# A nanobody against a Salmonella tail fiber assembly protein

How do you bury a greasy surface without stranding the polar groups around it? That is the problem posed by this site on a tail fiber assembly protein from Salmonella enterica. Built mostly from loops, it mixes hydrophobic side chains with charges, amides and backbone groups that need partners once water is displaced.

Target sequence: MRHVKNFTKTTELTLVQQKLSENCSIQFIHDESGVDWYVLQKLFQPDTLKIQYDKTGLIIAADKDATKLFPPNCSVVEFADTDIPDGFQPGNFTYSNGVIAPVQIDYV

Starting nanobody (VHH): EVQLVESGGGQVETGGSLRLSCQASGSTSSIDFMAWFRQRPGKEREFVATIHINVDYITYGSSVKGRFTISRDNAKSTVYLQMNSLKPEDTAVYYCYANLEYDVSWGQGTQVTVSS

Modelled complex:
């Protein structure tokens, strides 16, 4: 299970990244180990669900195709289908310590 | 700190259109992306759309793709949700969300009611 954490904006671009950004609207982000998202998205298993969660743990996006995600200020973790709870949808589930659980709704 | 205020909700007939607004105030330069979520009566909250502030990256939930359009006006710190071809199933409270470097912010919601 691959887990890539705490993406932040990459401000010191490589020459290749600079050239790519001059010709299109593209942003580079990296995980807490400094590895670029466009590299990391290729390292997930193809048949797992990739879960994007924010700093509160709320799952805000999920897709089996990691190239459909863009996670600034978020983390991404992959799960096998057997580990996904029934009725799972982004917006109403949280991730914490390897567990996907329903949101406990205590809104004011 | 960022505060979000939604507006533009109301009642509309099936097939009609509404435009929601979410105005951000406070430290708005720290926002990376904003989103709309909704909670239908008796249902759990669900994702509707995201828009990134500084890059051309937009996503939609499968139930609204092709009918809803998210857009932004960075000068006004405002995000919009244009809702067309509305259905009774779109009746919900719509919540604005902002993702910041070290925090998130939610609005109080705006009610959309689509009559048969």
């Amino acid at each position: 299970m691959r887990h890539v954490k705490n993406f932040t904006k990459t401000t010191e671009l490589t020459l290749v990244q600079q050239k790519l950004s001059e010709n299109c609207s593209i942003q580079f982000i990296h995980d807490e180990s400094g590895v670029d998202w466009y590299v990391l998205q290729k390292l997930f298993q193809p048949d797992t669900l990739k879960i994007q969660y924010d700093k509160t743990g709320l799952i805000i996006a999920a897709d089996k195709d990691a190239t459909k995600l863009f996670p600034p200020n978020c983390s991404v973790v992959e799960f096998a289908d057997t580990d996904i709870p029934d009725g799972f949808q982004p917006g109403n589930f949280t991730y914490s310590n390897g567990v996907i659980a329903p949101v406990q709704i205590d809104y004011v | 700190e960022v505060q979000l205020v939604e507006s533009g909700g109301g009642q509309v007939e099936t097939g009609g259109s509404l435009r929601l607004s979410c105005q951000a105030s406070g430290s708005t330069s720290s926002i990376d992306f904003m989103a709309w979520f909704r909670q239908r009566p008796g249902k759990e909250r669900e994702f509707v759309a995201t828009i990134h502030i500084n890059v051309d990256y937009i996503t939609y939930g499968s139930s609204v793709k092709g009918r809803f359009t998210i857009s932004r006006d960075n000068a006004k710190s405002t995000v919009y949700l244009q809702m067309n071809s509305l259905k009774p199933e779109d009746t919900a409270v719509y919540y604005c969300y902002a993702n910041l470097e070290y925090d998130v912010s939610w609005g109080q919601g705006t009610q959309v009611t689509v009559s048969s």

Nothing here is measured: the structures and all effects on binding are model predictions. Residues are numbered sequentially along each chain, without an antibody numbering scheme. Every swap is in the binder, and each mutant is built on and compared with the reference, the best design so far.

1. What happens with isoleucine in place of His52 in CDR2 and serine in place of Leu100 in CDR3? Result: the mutant is predicted to bind worse. His52 rests against the target's Phe70 and Pro72, while isoleucine reaches only Phe70. Ser100 keeps the backbone hydrogen bond to target Asn73. Neither swap can be blamed separately.

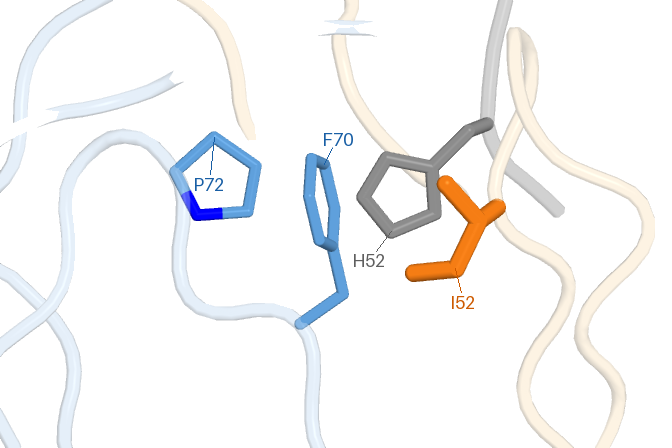
Isoleucine in place of His52 beside target Phe70 and Pro72, with the old side chain gray, the new one orange and target residues blue. Only one of the repeated predictions is pictured each time, with dashes for its possible hydrogen bonds; the discussion ignores those that don't recur across predictions.

2. How about tyrosine in place of Phe33 in CDR1, with phenylalanine in place of Tyr97 in CDR3? Result: the pair is expected to reduce affinity sharply. Phe33 normally sits against the target's Ile60, Pro72 and Cys74, and Tyr97 hydrogen-bonds to target Asp54. The mutant has no reliable pose. Adding a hydroxyl at a greasy patch and removing one beside a carboxylate could each be costly.

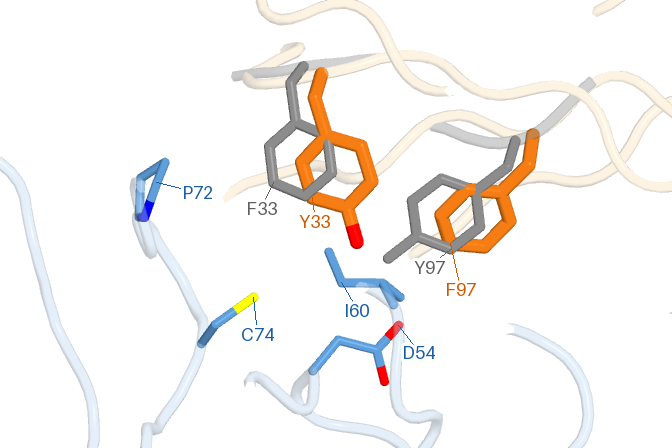
Tyrosine in place of Phe33 and phenylalanine in place of Tyr97, with target Asp54, Ile60, Pro72 and Cys74.

3. What does serine in place of Asp56 in CDR2 do alongside threonine in place of Val104 in CDR3? Result: the combination is predicted to be damaging. Asp56 has no consistent partner, and serine only grazes target Ser25. Val104 touches the target's Asp54 and Thr56, but the more polar threonine keeps only Asp54. That lost packing may contribute.

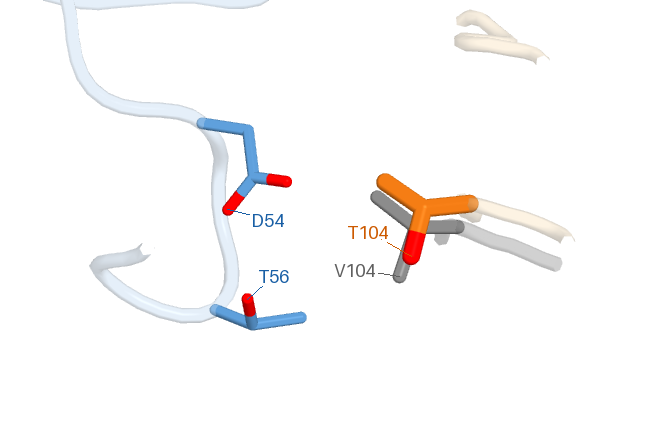
Threonine in place of Val104, with target Asp54 and Thr56.

4. And glycine in place of Asp32 in CDR1, plus lysine in place of Tyr97? Result: predicted binding is far worse. Asp32 forms a salt bridge with target Lys9 and a hydrogen bond to target Asn73, neither available to a residue without a side chain. Lysine could in principle pair with Tyr97's partner, Asp54, but the model cannot place this mutant with confidence.

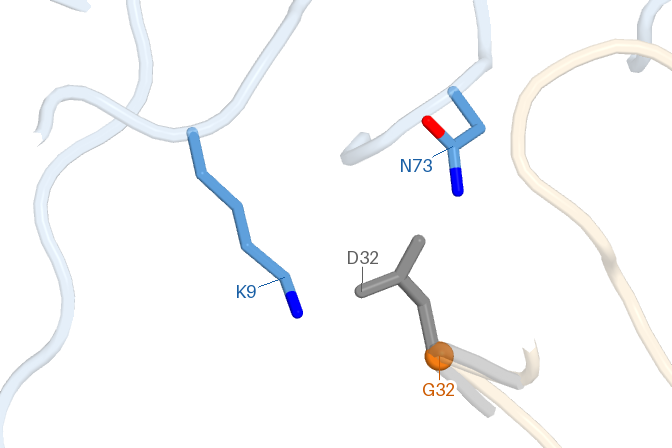
Glycine in place of Asp32, laid onto the reference pose, with target Lys9 and Asn73.

5. What about tryptophan in place of Asp32? Result: this swap is expected to reduce affinity. The ring lies against the target's Lys9, Pro72 and Asn73, and binder Tyr57 gains a hydrogen bond to the backbone of target Leu69. These additions apparently fail to repay the loss of aspartate's polar interactions.

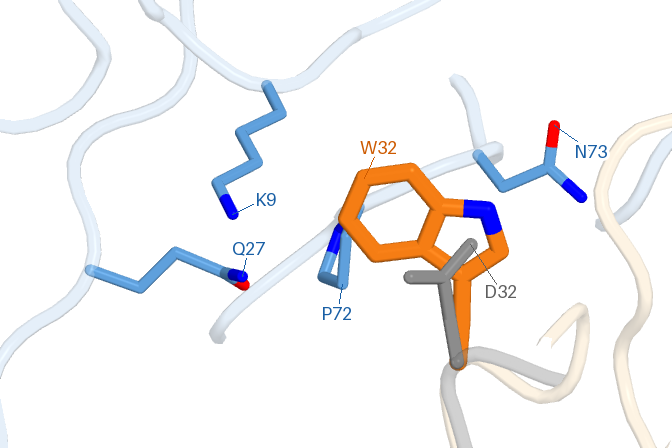
Tryptophan in place of Asp32, with target Lys9, Gln27, Pro72 and Asn73.

6. How does aspartate in place of Tyr97 fare? Result: it is predicted to be severely damaging. A hydrogen-bond donor to target Asp54 becomes a short, negatively charged side chain, and no dependable pose remains. Charge repulsion may contribute, but the phenylalanine and lysine mutants, each carrying another swap, hint at a broader need for tyrosine's ring and hydroxyl together.

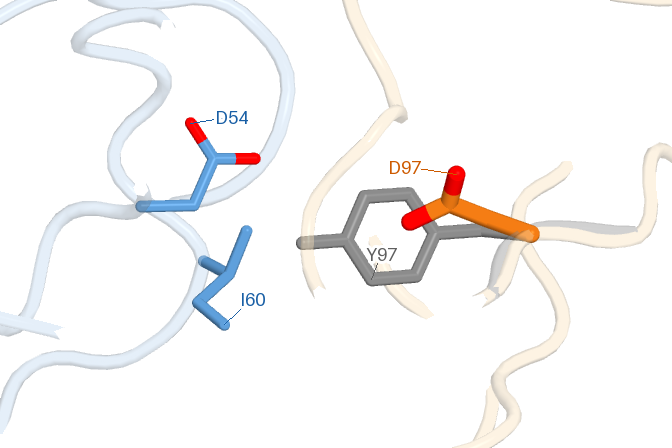
Aspartate in place of Tyr97, laid onto the reference pose, with target Asp54 and Ile60.

7. What follows from proline in place of Asn99 in CDR3? Result: the mutant is predicted to bind much worse. Asn99 hydrogen-bonds to target Asn73, whereas proline offers no polar side chain and constrains the loop. With the pose uncertain, those effects cannot be separated.

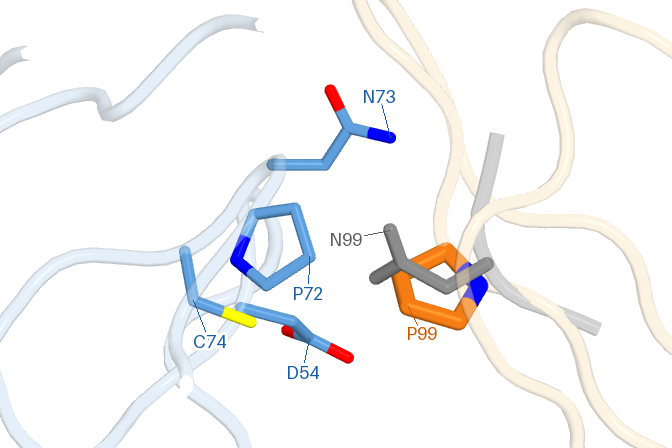
Proline in place of Asn99, with target Asp54, Pro72, Asn73 and Cys74.

8. What if leucine goes in place of both Asn99 and Glu101 in CDR3? Result: a large drop in affinity is expected. The reference links Asn99 to target Asn73 and the backbone of Glu101 to target Lys55. The mutant yields no trustworthy complex. Leucine approximates asparagine's size but lacks its amide, a possible cause, although either swap could matter.

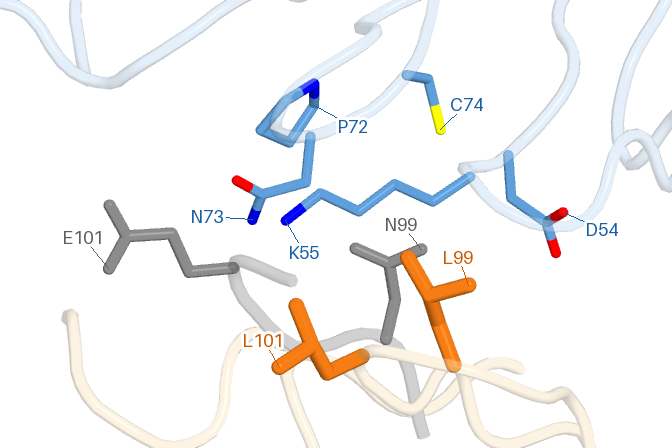
Leucine in place of Asn99 and Glu101, with target Asp54, Lys55, Pro72, Asn73 and Cys74.

9. How do phenylalanine in place of His52 and tryptophan in place of Asn99 behave together? Result: they are predicted to be highly damaging. Larger rings replace the residues facing the target's Phe70, Pro72 and Asn73, and the binder's position becomes uncertain. Crowding is plausible, and once again the amide at position 99 is missing.

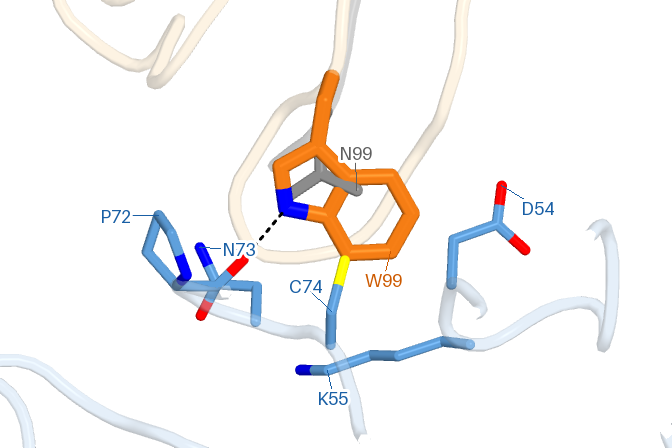
Tryptophan in place of Asn99, with target Asp54, Lys55, Pro72, Asn73 and Cys74.

10. What is the effect of isoleucine in place of Glu101? Result: predicted binding is worse. The backbone hydrogen bond to target Lys55 disappears, and isoleucine merely brushes Lys55 and Asn73. These polar neighbors probably offer a hydrophobic side chain little in return.

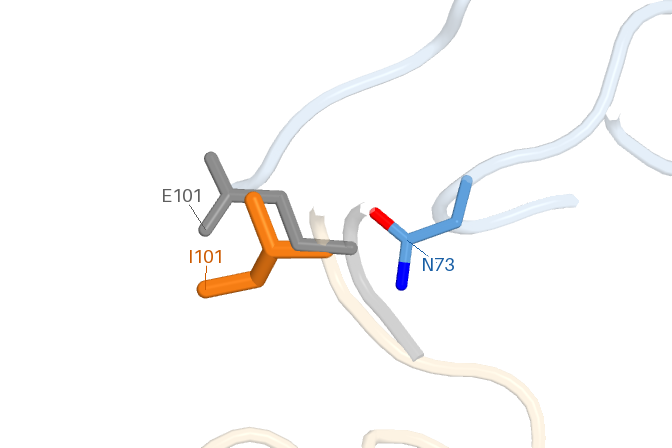
Isoleucine in place of Glu101, near target Asn73.

11. And tyrosine in place of Glu101? Result: the swap is expected to reduce affinity. Tyrosine preserves the backbone bond to target Lys55 and reaches target Thr8, but binder Arg45 loses its hydrogen bond to the backbone of target Gly91. Since isoleucine also does worse, glutamate's charge may be useful, though no direct contact shows it.

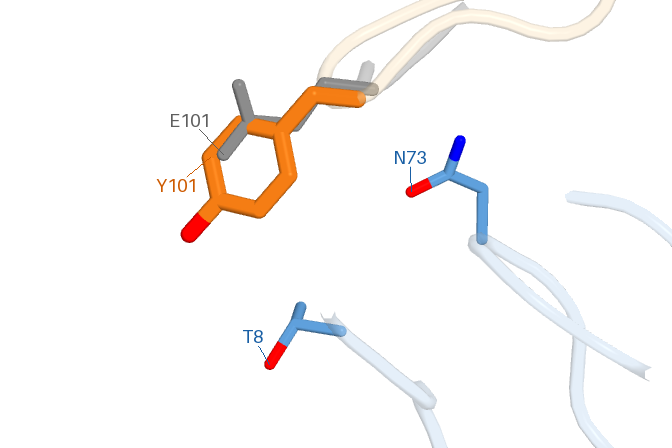
Tyrosine in place of Glu101, with target Thr8 and Asn73.

12. What happens with alanine in place of His52? Result: the mutant is predicted to bind better and becomes the reference. Alanine keeps the contact with target Phe70 and gives up Pro72, while binder Asp32 gains packing against target Lys9. Isoleucine had the same partner in mutant 1, so the local contacts do not explain the gain. A small side chain may let its neighbors settle closer.

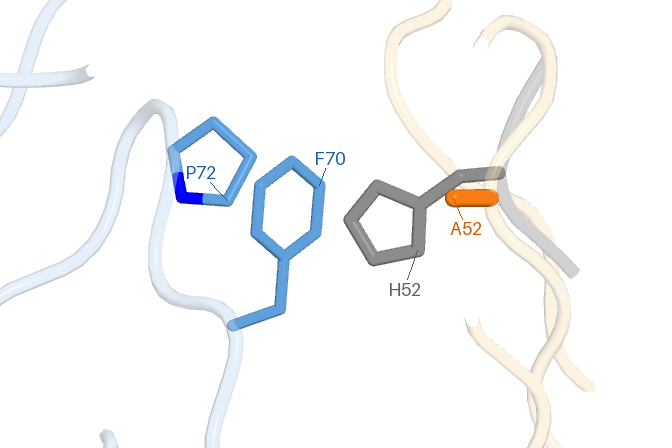
Alanine in place of His52, with target Phe70 and Pro72.

13. What about aspartate in place of both Phe33 and Tyr97? Result: affinity is expected to fall steeply. In this reference both rings touch target Ile60, besides Phe33's contacts with Pro72 and Cys74 and Tyr97's bond to Asp54. Charges suit that largely nonpolar surface poorly, and no convincing pose emerges. Asp97 was already very damaging alone, so Asp33's share is unknown.

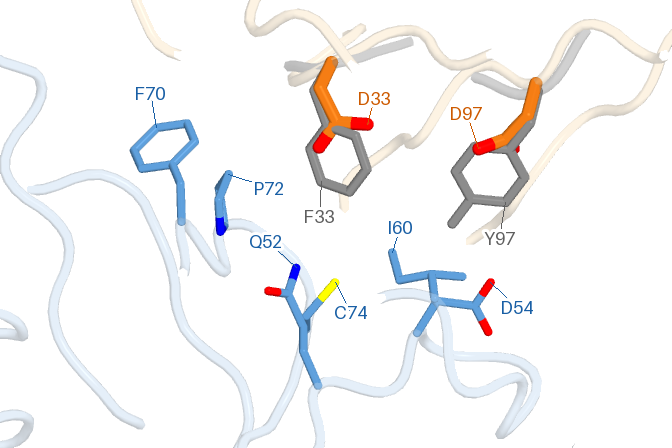
Aspartate in place of Phe33 and Tyr97, laid onto the reference pose, with target Gln52, Asp54, Ile60, Phe70, Pro72 and Cys74.

14. How does glutamine in place of Tyr57 in CDR2 fare with phenylalanine in place of Leu100? Result: the mutant is predicted to bind far worse. Tyr57 covers the target's Lys68, Leu69 and Phe70 and hydrogen-bonds to the backbones of Lys68 and Phe70. Glutamine bonds to the backbone of target Thr67 instead and packs only against Phe70. Phe100 retains the backbone link to target Asn73, so suspicion falls on position 57, without proof.

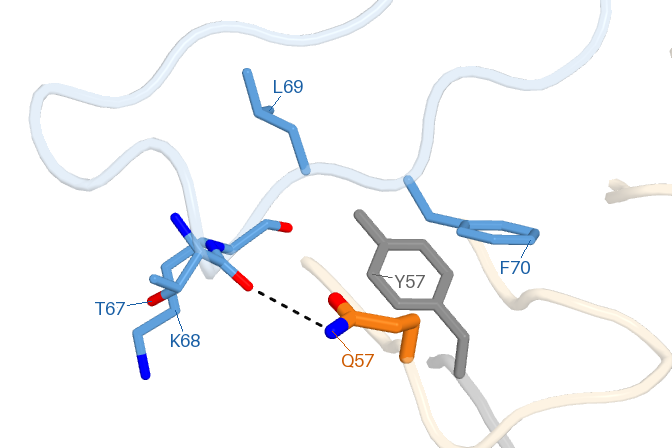
Glutamine in place of Tyr57, with target Thr67, Lys68, Leu69 and Phe70.

15. What does leucine in place of Tyr57 do? Result: it is predicted to be very damaging. Leucine still touches the target's Lys68, Leu69 and Phe70, but tyrosine's hydrogen bonds vanish, as does binder Asp32's packing against target Lys9. Shape may be the problem, since a branched chain can touch the same residues as a flat ring yet cover them less well.

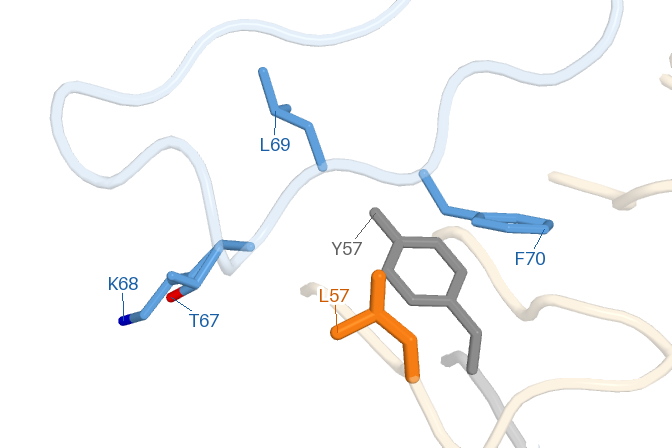
Leucine in place of Tyr57, with target Thr67, Lys68, Leu69 and Phe70.

16. How about isoleucine in place of Val55 in CDR2? Result: the swap is expected to enhance affinity, and this mutant becomes the reference. Both side chains meet the target's Ser25, Ile26, Gln27 and Phe70, and the extra carbon probably fills that space better. Binder Asp56 now packs against Ser25 and takes over a backbone hydrogen bond to it from binder Asn54, while binder Asp32 stops packing against target Lys9.

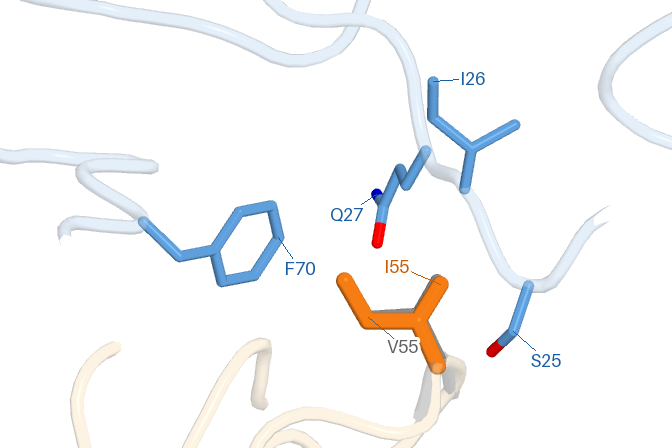
Isoleucine in place of Val55, with target Ser25, Ile26, Gln27 and Phe70.

17. What comes of threonine in place of Tyr57? Result: predicted binding is much worse. Of tyrosine's contacts along the target's Lys68, Leu69 and Phe70, only the packing against Phe70 survives, and binder Asp56 lets go of target Ser25. Threonine has a hydroxyl but seems too short to span this loop.

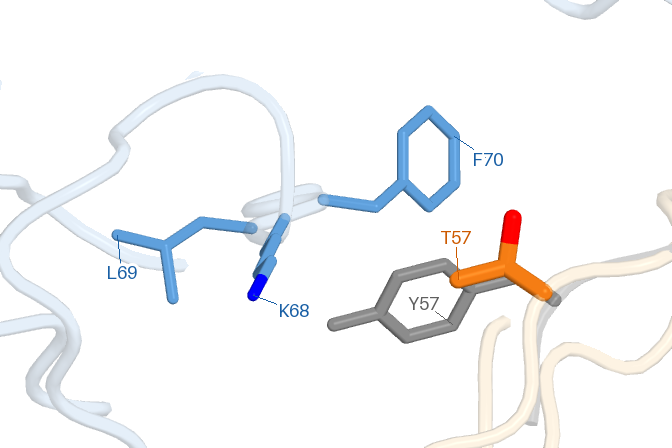
Threonine in place of Tyr57, with target Lys68, Leu69 and Phe70.

18. And phenylalanine in place of Tyr57, with threonine in place of Leu100? Result: the pair is predicted to be advantageous and joins the reference. Phenylalanine loses tyrosine's hydrogen bonds but still covers the target's Lys68, Leu69 and Phe70, suggesting that the ring matters more than the hydroxyl. Thr100 keeps the backbone bond to target Asn73. Elsewhere, binder Arg45 gains packing against target Gly91, and binder Glu101 loses its bond to target Lys55. Neither swap can be credited alone.

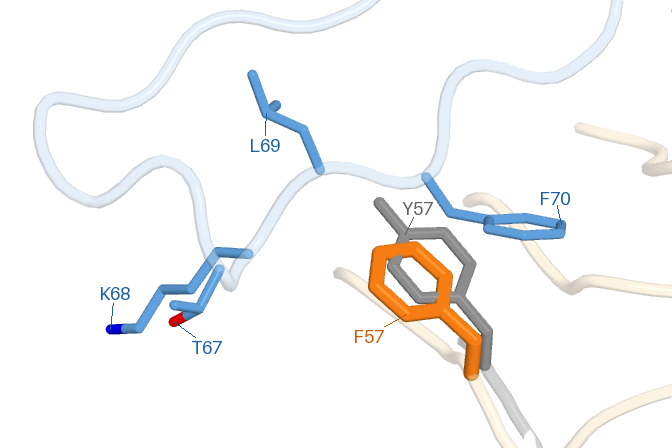
Phenylalanine in place of Tyr57, with target Thr67, Lys68, Leu69 and Phe70.

19. What about proline in place of Phe57? Result: it is expected to reduce affinity greatly. Proline makes no lasting contact where the ring lay along the target's Lys68, Leu69 and Phe70. The binder also loses packing of Arg45, Ala52 and Ile55 against target Gly91, Phe70 and Ser25, respectively, suggesting a wider shift. A regained salt bridge from binder Asp32 to target Lys9 does not compensate.

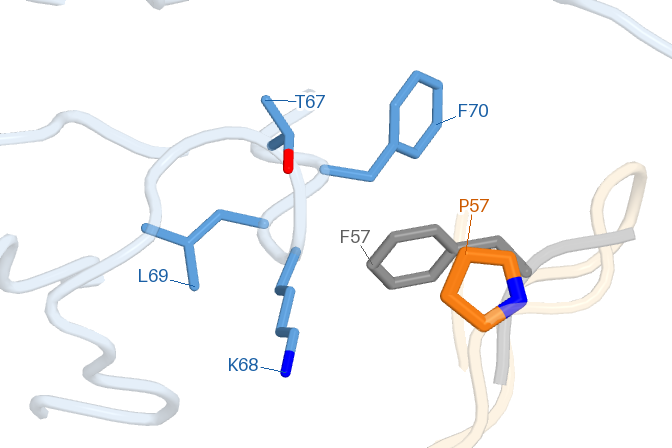
Proline in place of Phe57, with target Thr67, Lys68, Leu69 and Phe70.

The best design is mutant 18, carrying Ala52, Ile55, Phe57 and Thr100. It has a confidently modelled interface and is predicted to bind far better than the starting nanobody.

Final sequence: EVQLVESGGGQVETGGSLRLSCQASGSTSSIDFMAWFRQRPGKEREFVATIAINIDFITYGSSVKGRFTISRDNAKSTVYLQMNSLKPEDTAVYYCYANTEYDVSWGQGTQVTVSS

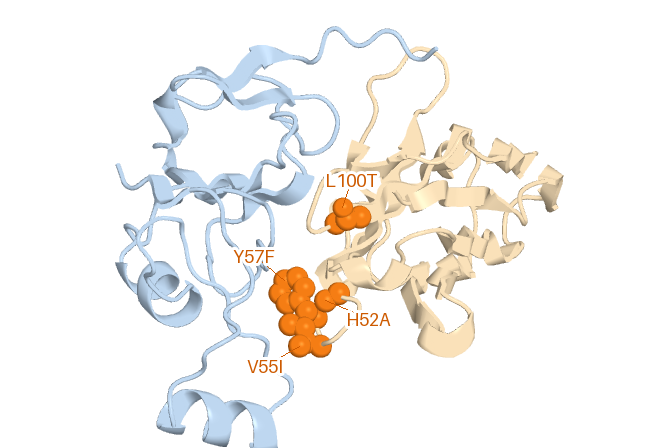
The final complex, with the target pale blue, the binder pale orange and side chains that differ from the start as orange spheres.

What does this target want from a binder? Around its Phe70, the predictions favor a small residue at binder position 52, isoleucine at 55 and an aromatic ring at 57. They also favor keeping binder Tyr97 beside target Asp54 and Ile60, and the hydrogen bonds from binder Asp32 and Asn99 to target Asn73. Phe33 covers the target's Ile60, Pro72 and Cys74, though it and Asn99's nonproline replacements were tested only alongside other swaps. Position 100 reaches Asn73 through its backbone, leaving its side-chain preference unresolved. The binder's untested framework supplies further contacts: Phe37, Glu44, Arg45 and Phe47 around the target's Pro90 to Asn92, and Trp106 against target Leu58.

The predictions argue against nonaromatic residues at binder position 57, aspartate at 97, proline or hydrophobic bulk at 99, tryptophan at 32, and isoleucine or tyrosine at 101. Overall, they favor well-fitted nonpolar side chains around the target's Phe70 and polar partners for its Asp54 and Asn73.